# Shaping a nanobody against a Trypanosoma autophagy-related protein

The starting design is a nanobody that lays its CDR3 loop along a strand of an autophagy-related protein from Trypanosoma, while CDR1 and CDR2 rest against a neighbouring helix. All structures and binding effects here are computed, and none has been measured in a laboratory.

Target: MPSHYRYQYTRSFAERAKETESARLRYPKHIPILCEPTSAASASTPRDVRLFSTRQQVQRELDCNKFLLPETATVMEFMMALRQRLLLEEGQAVFVFIGNELPPNSACLGDIYARAKDPDGFLYVSYGVENTFG

Starting nanobody: QVQLVESGGGLVQPGGSLRLSCAASGFTFGPTFMGWYRQAPGKQRELVARFYSPSGTSYADSVKGRFTISGDNAKNTVYLQMNSLKPEDTAVYYCNAFSLRPGGVPRMDEYWGQGTQVTVSS

Here is the predicted structure of the unmutated complex.
């Protein structure tokens, strides 16, 4: 079956593998991450994520799909990098899925990459944005 | 020429206190996150505390309630106040920083200091 990620059906395997091979040669201690919003592969998203998206946030999500992070970084550091890139406001939180699971915040990206990287060399991540009430 | 310079390590008796400092310089985009790791002889390096500006802090379970991380954004400096020290806290303490380079493919880079020795012994 096709993947959940739009990038995999808009780019050939050879193109994607060349991207990660080049990135790993230039930055051998970085993890190439391809991330998409949870709605990127389907219309199904948690209602709270959709209710608080603005036009500007939707545009930033469309522009932000690749990262290079150190293999020593944790999921928490990636979520904060993603938060910074998306310009999220106070009261908004980001959450990430790798596979069908929410990884622990303390999990090391290098360890996740070793077990969960795609054959094309990307670590695929889906994310959502949730409004938090305090 | 990014530099992380630790200071404040030393010898202290059990129950004592130390304050570690780490000054960061040479960042074009400034550090996004700073923190402290430690490594005891024969053991793996472990996270001790992380300072997430402006969000907050996190701590290893083994130091919660005894250690406090804080930051001075004007000086690009983080501090680790270490109270109620135990022999198990003996280690080299390393300052660590991450910086996110903006661009089409943002790249986060990681930097380490050279470490400062903390020894807790009677």
């Amino acid at each position: 079956m096709p993947s959940h990620y739009r990038y995999q059906y808009t780019r050939s395997f050879a193109e994607r593998a060349k991207e990660t091979e080049s990135a790993r040669l230039r930055y051998p201690k970085h993890i190439p991450i391809l991330c998409e919003p949870t709605s990127a592969a389907s219309a199904s998203t948690p209602r709270d994520v959709r209710l608080f998206s603005t036009r500007q946030q939707v545009q930033r999500e469309l522009d932000c799909n690749k990262f290079l992070l150190p293999e020593t970084a944790t999921v928490m550091e990636f979520m904060m990098a993603l938060r910074q890139r998306l310009l999220l406001e106070e009261g908004q939180a980001v959450f990430v899925f790798i596979g069908n699971e929410l990884p622990p915040n303390s999990a090391c990206l290098g360890d996740i990459y070793a077990r969960a990287k795609d054959p094309d060399g990307f670590l695929y991540v889906s994310y959502g944005v949730e409004n938090t009430f305090g | 020429q990014v530099q992380l310079v630790e200071s404040g390590g030393g010898l202290v008796q059990p129950g004592g206190s130390l304050r570690l400092s780490c000054a960061a310089s040479g960042f074009t985009f400034g550090p996004t996150f700073m923190g402290w790791y430690r490594q005891a002889p024969g053991k793996q390096r472990e996270l001790v505390a992380r300072f997430y500006s402006p969000s907050g802090t996190s701590y290893a379970d083994s130091v919660k309630g005894r250690f406090t991380i804080s930051g001075d954004n004007a000086k690009n400096t983080v501090y680790l106040q270490m109270n109620s020290l135990k022999p198990e806290d003996t280690a080299v303490y390393y300052c660590n920083a991450f910086s996110l380079r903006p661009g089409g493919v943002p790249r986060m880079d990681e930097y380490w200091g050279q470490g400062t020795q903390v020894t807790v012994s009677s």

Numbering is sequential along each chain, and residues belong to the nanobody unless marked as the target's. Pro106 and Met108 form backbone hydrogen bonds with target Leu68 in the strand. On the helix, target Glu77 takes a salt bridge from Arg50 and a hydrogen bond from Tyr52, with Phe33 packed alongside.

## Candidate 1

Alanine in place of Phe33, glutamate in place of Pro106 and glutamine in place of Met108 make the modelled interaction much weaker. No reliable pose emerges. Losing nonpolar contact with both helix and strand is a likely cause.

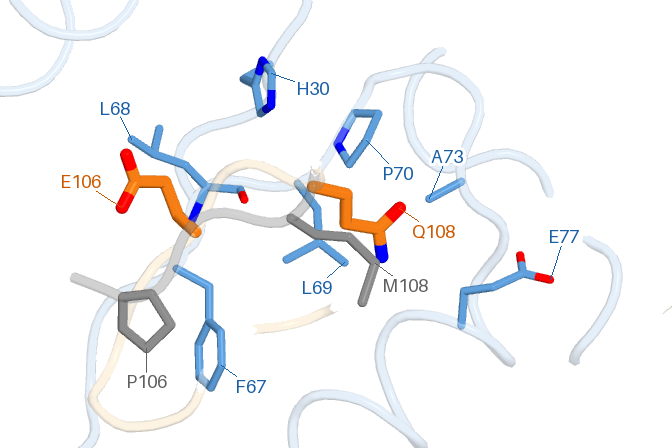
Gln108 and Glu106 are overlaid on the lead's pose near target Phe67, Leu68 and Leu69, with old side chains gray, new ones orange and target residues blue. Dashes in these pictures mark polar contacts in a single prediction; the description keeps to bonds found in a majority of the models.

## Candidate 2

With lysine in place of Phe33, leucine in place of Ser55 and isoleucine in place of Leu100, predicted binding weakens sharply. The nanobody cannot be placed confidently. Lysine may be a poor substitute for a ring lying against target Met80.

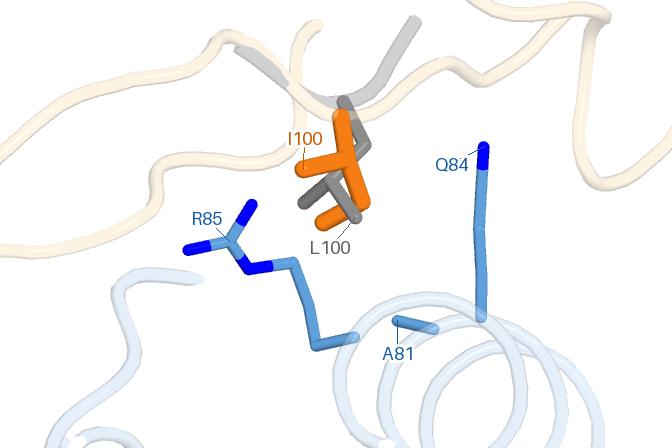
Ile100 is shown with target Ala81, Gln84 and Arg85.

## Candidate 3

Phenylalanine in place of Arg50, isoleucine in place of Tyr52 and glycine in place of Phe98 greatly weaken the modelled interaction. The pose is uncertain, but neither new CDR2 side chain can supply the old polar bonds to target Glu77.

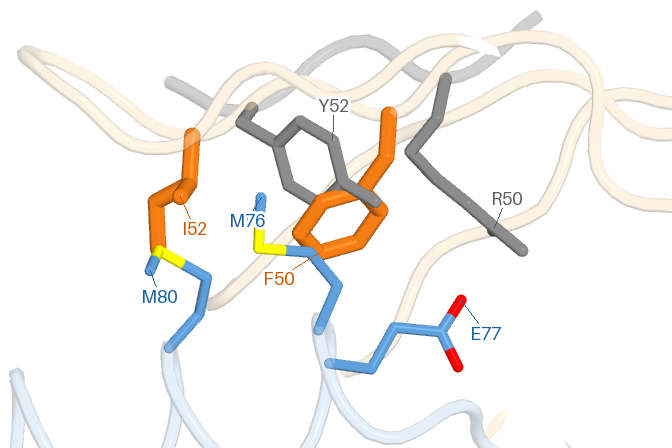
Ile52 and Phe50 appear with target Met76, Glu77 and Met80.

## Candidate 4

Next come glutamate in place of Arg107, leucine in place of Asp109 and asparagine in place of Glu110. Predicted binding is far weaker, with no dependable pose. The original residues hydrogen-bond to target Tyr27, His30 and Thr72, and may together steady CDR3.

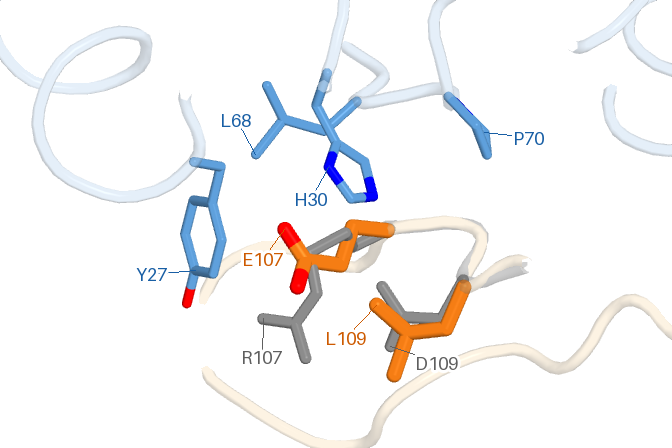
Glu107 and Leu109 are overlaid on the lead's pose near target Tyr27 and His30.

## Candidate 5

Tryptophan in place of both Arg50 and Phe98, plus leucine in place of Ser55, leaves the modelled interaction much weaker. No clear pose results. Tryptophan cannot form the salt bridge, and two bulky rings may crowd the interface.

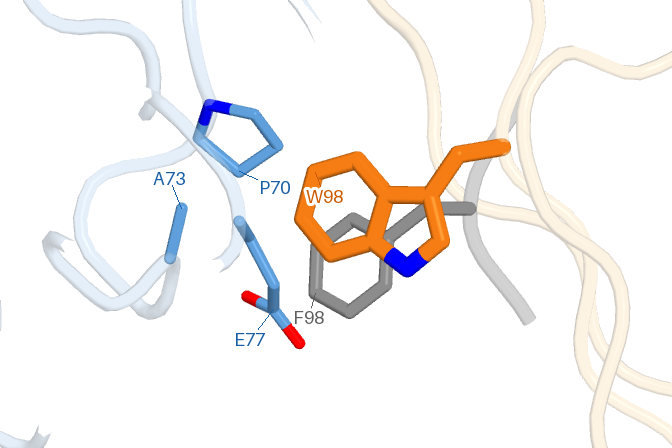
Trp98 is shown with target Pro70, Ala73 and Glu77.

## Candidate 6

With lysine in place of Arg50, phenylalanine in place of Tyr52 and tyrosine in place of Val105, the modelled interaction is essentially unchanged. Lysine keeps the salt bridge, and Tyr105 covers the same stretch of strand. Phe52 loses the hydrogen bond but still meets target Met76 and Met80, suggesting that the ring matters more than its hydroxyl. The starting design remains the current lead.

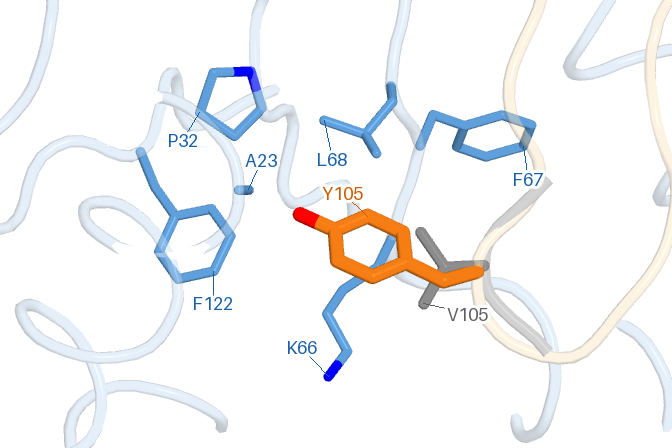
Tyr105 appears with target Lys66, Phe67 and Leu68.

## Candidate 7

Serine in place of Thr32, glutamate in place of Arg50 and alanine in place of Arg107 weaken predicted binding severely. There is no trustworthy pose to inspect, though Glu50 would be expected to repel target Glu77.

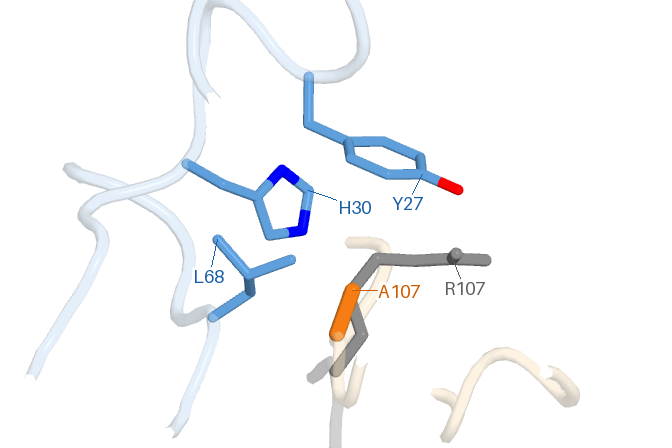
Ala107 is overlaid on the lead's pose near target Tyr27, His30 and Leu68.

## Candidate 8

This candidate has leucine in place of Phe33, asparagine in place of Tyr52 and alanine in place of Glu110. The modelled interaction gets much weaker and the pose becomes uncertain, perhaps because two rings covering the target helix disappear together.

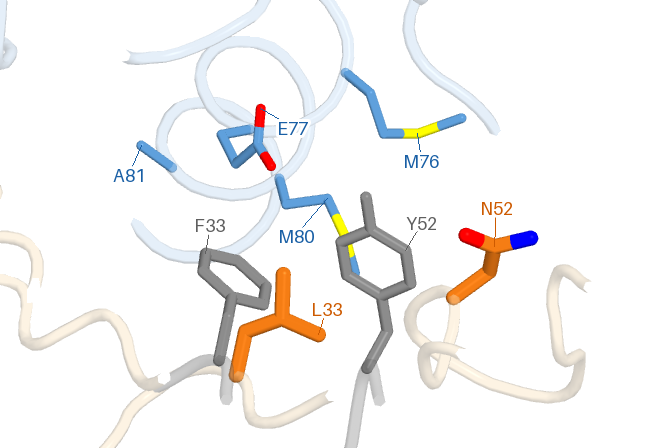
Leu33 and Asn52 are shown with target Met76, Glu77 and Met80.

## Candidate 9

Asparagine in place of both Phe29 and Pro106, plus threonine in place of Val105, makes the modelled interaction stronger. Unlike proline, asparagine can donate hydrogen bonds from its backbone and side chain. Asn106 keeps the bond to target Leu68 and adds others to target Arg85 and the backbone of target Cys64 and Lys66.

That network plausibly explains the gain, since Thr105 keeps valine's contacts and Asn29 has no steady partner, but no mutation is tested alone. All three carry forward into the current lead.

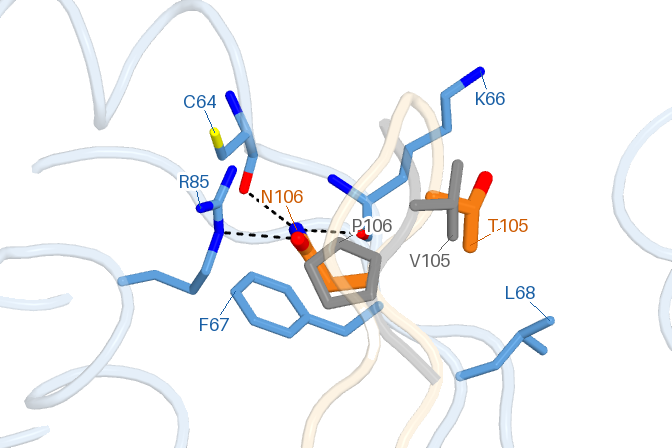
Asn106 and Thr105 appear with target Cys64, Lys66, Phe67, Leu68 and Arg85.

## Candidate 10

With asparagine in place of Phe33, serine in place of Tyr52 and proline in place of Arg107, predicted binding becomes far weaker. No convincing pose forms. Small polar residues probably leave the target helix uncovered, and proline may distort CDR3.

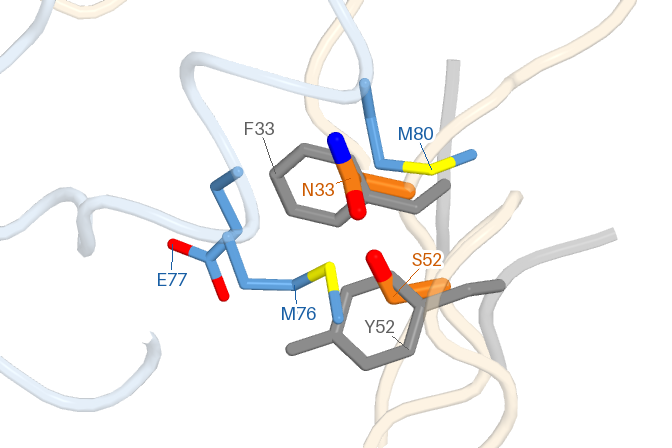
Ser52 and Asn33 are overlaid on the lead's pose near target Met76, Glu77 and Met80.

## Candidate 11

Valine in place of both Thr32 and Arg107, with isoleucine in place of Gly56, strengthens the modelled interaction. Val32 trades a hydrogen bond to target Gln84 for contact with target Ala81, and Ile56 reaches target Met76. Val107 still lies against target Tyr27 and Leu68, while Arg101 takes over the hydrogen bond to that tyrosine. Better coverage of the helix's nonpolar face may be the benefit. This becomes the current lead.

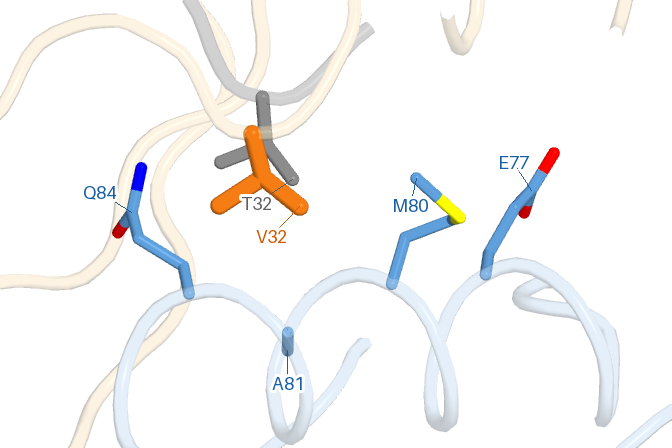
Val32 is shown with target Met80, Ala81 and Gln84.

## Candidate 12

Histidine in place of both Asn29 and Gly104, with arginine in place of Leu100, makes predicted binding much weaker. Arg100 hydrogen-bonds to target Gln84 but gives up leucine's packing and sits near target Arg85, where the like charges probably repel. The nanobody shifts, and Val32 loses its helix contacts.

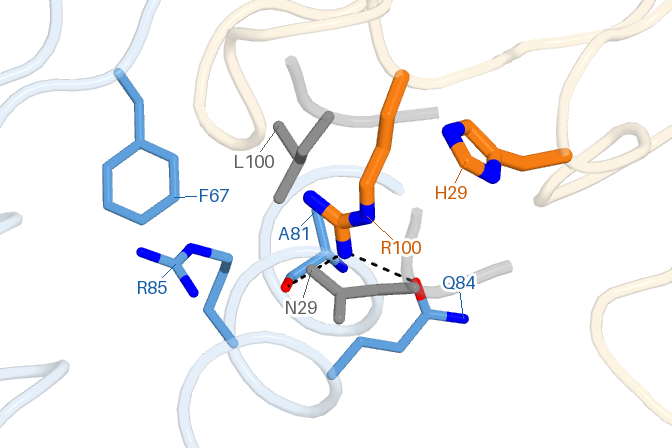
Arg100 and His29 appear with target Phe67, Gln84 and Arg85.

## Candidate 13

Lysine in place of Asn29, glutamate in place of Tyr52 and isoleucine in place of Thr105 give a weaker modelled interaction. Ile105 keeps the strand contacts, but the pose moves and Glu52 loses touch with target Met76 and Glu77. An acid likely suits neither neighbour.

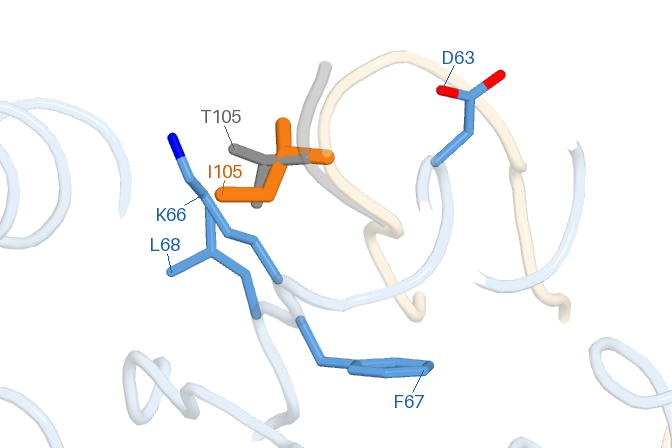
Ile105 is shown with target Lys66, Phe67 and Leu68.

## Candidate 14

With alanine in place of Pro31, proline in place of Gly104 and glutamate in place of Asp109, the modelled interaction gets stronger. All three only graze the target, so contacts do not explain the gain. Proline might stiffen CDR3 in a useful shape. The three mutations join the current lead.

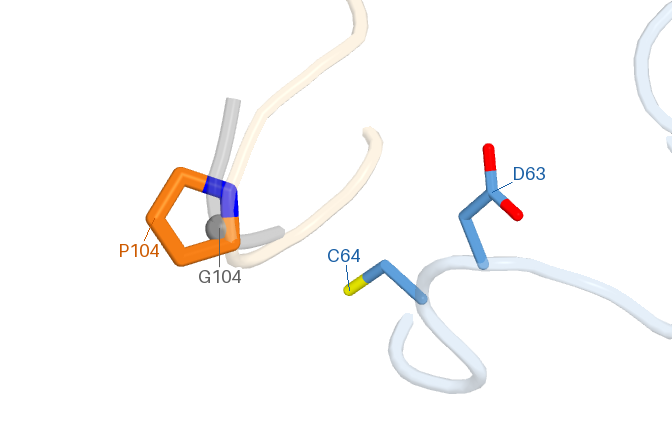
Pro104 appears with target Asp63 and Cys64.

## Candidate 15

Alanine in place of Asn29, leucine in place of Phe33 and arginine in place of Thr105 weaken predicted binding. Arg105 reaches target Glu19 and Ala23 but leaves target Phe67, and position 29 loses the backbone hydrogen bond it makes to target Gln84 in the lead. The new contacts apparently fail to compensate.

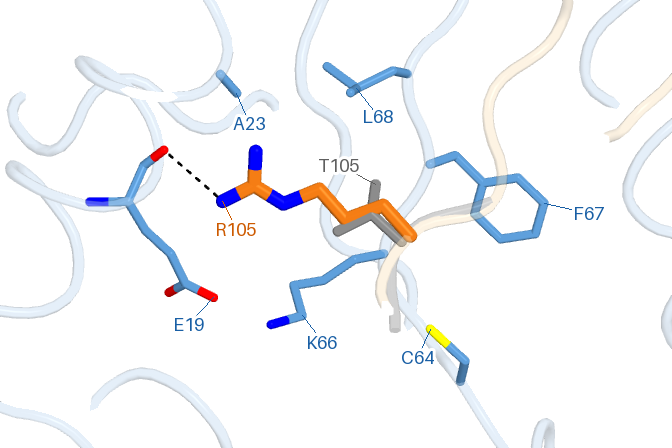
Arg105 is shown with target Glu19, Ala23, Lys66 and Leu68.

## Candidate 16

Here tyrosine goes in place of Phe33, and isoleucine in place of both Tyr52 and Thr105. The modelled interaction is much weaker. Tyr33 adds a hydrogen bond to target Glu77 and Ile105 keeps its partners, but Ile52 reaches only target Met80. This again hints that position 52 needs a ring's breadth.

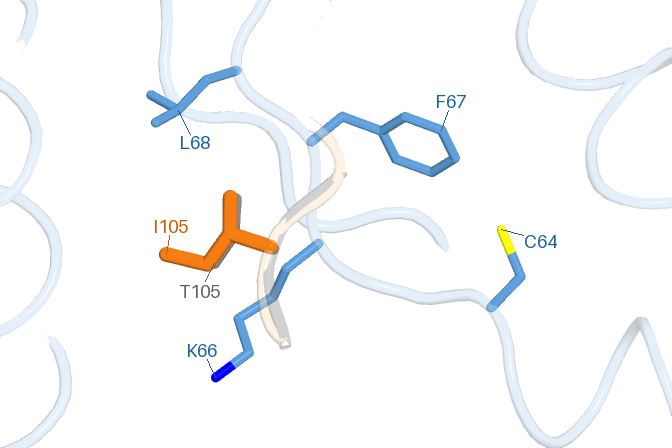
Ile105 appears with target Cys64, Lys66, Phe67 and Leu68.

## Candidate 17

With isoleucine in place of Gly30, glutamine in place of Arg50 and threonine in place of Asn106, predicted binding weakens. The salt bridge disappears, along with CDR1's backbone bonds to target Gln84 and the side-chain bonds from position 106 to target Cys64 and Lys66. Any of these losses could contribute.

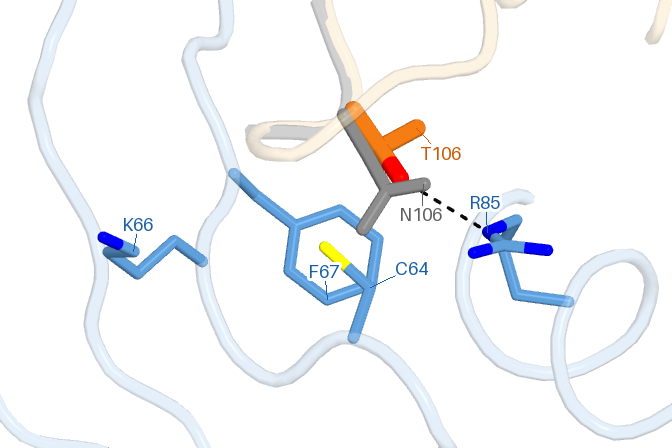
Thr106 is shown with target Cys64, Lys66, Phe67 and Arg85.

## Candidate 18

Leucine in place of Phe33, valine in place of Ile56 and tryptophan in place of Leu100 leave the modelled interaction far weaker. Trp100 adds contacts with target Leu69 and Gln84, yet Thr105 loses target Lys66 and Phe67, suggesting that the large ring displaces the loop. The shorter Val56 only brushes target Met76.

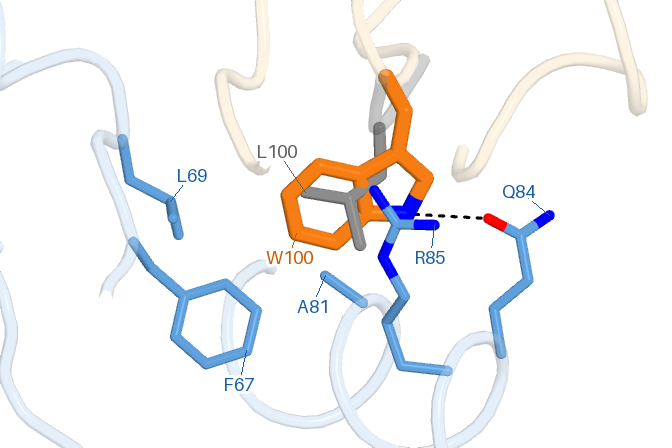
Trp100 appears with target Phe67, Leu69, Ala81, Gln84 and Arg85.

## What this target wants

The best design is candidate 14, which also carries the mutations of candidates 9 and 11. Its modelled interaction is much stronger than the starting design's.

Final nanobody: QVQLVESGGGLVQPGGSLRLSCAASGFTNGAVFMGWYRQAPGKQRELVARFYSPSITSYADSVKGRFTISGDNAKNTVYLQMNSLKPEDTAVYYCNAFSLRPGPTNVMEEYWGQGTQVTVSS

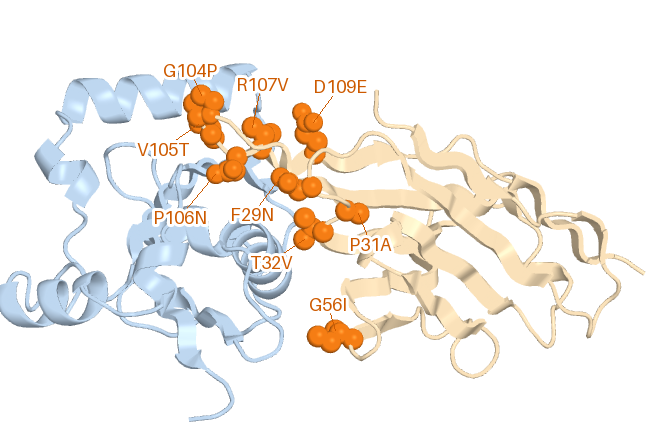
The final complex shows the target in pale blue and the nanobody in pale orange, with mutated side chains as orange spheres.

Because mutations come in groups, preferences at single positions are inferences. Along the target strand, the predictions favor backbone pairing through positions 106 and 108, with asparagine at 106 adding side-chain hydrogen bonds and methionine at 108 supplying nonpolar packing. Threonine at 105 and valine at 107 fit alongside, and proline suits 104.

On the target helix, they favor a positive charge at 50 for target Glu77, an aromatic ring at 52, and aliphatic side chains at 32 and 56 for target Met80 and Met76. Phe33 and Leu100 look worth keeping, since every candidate replacing either is predicted to bind more weakly. The changes to avoid are those that break the salt bridge, remove the ring at 52, or put positive charge or extra bulk at 100, beside target Arg85.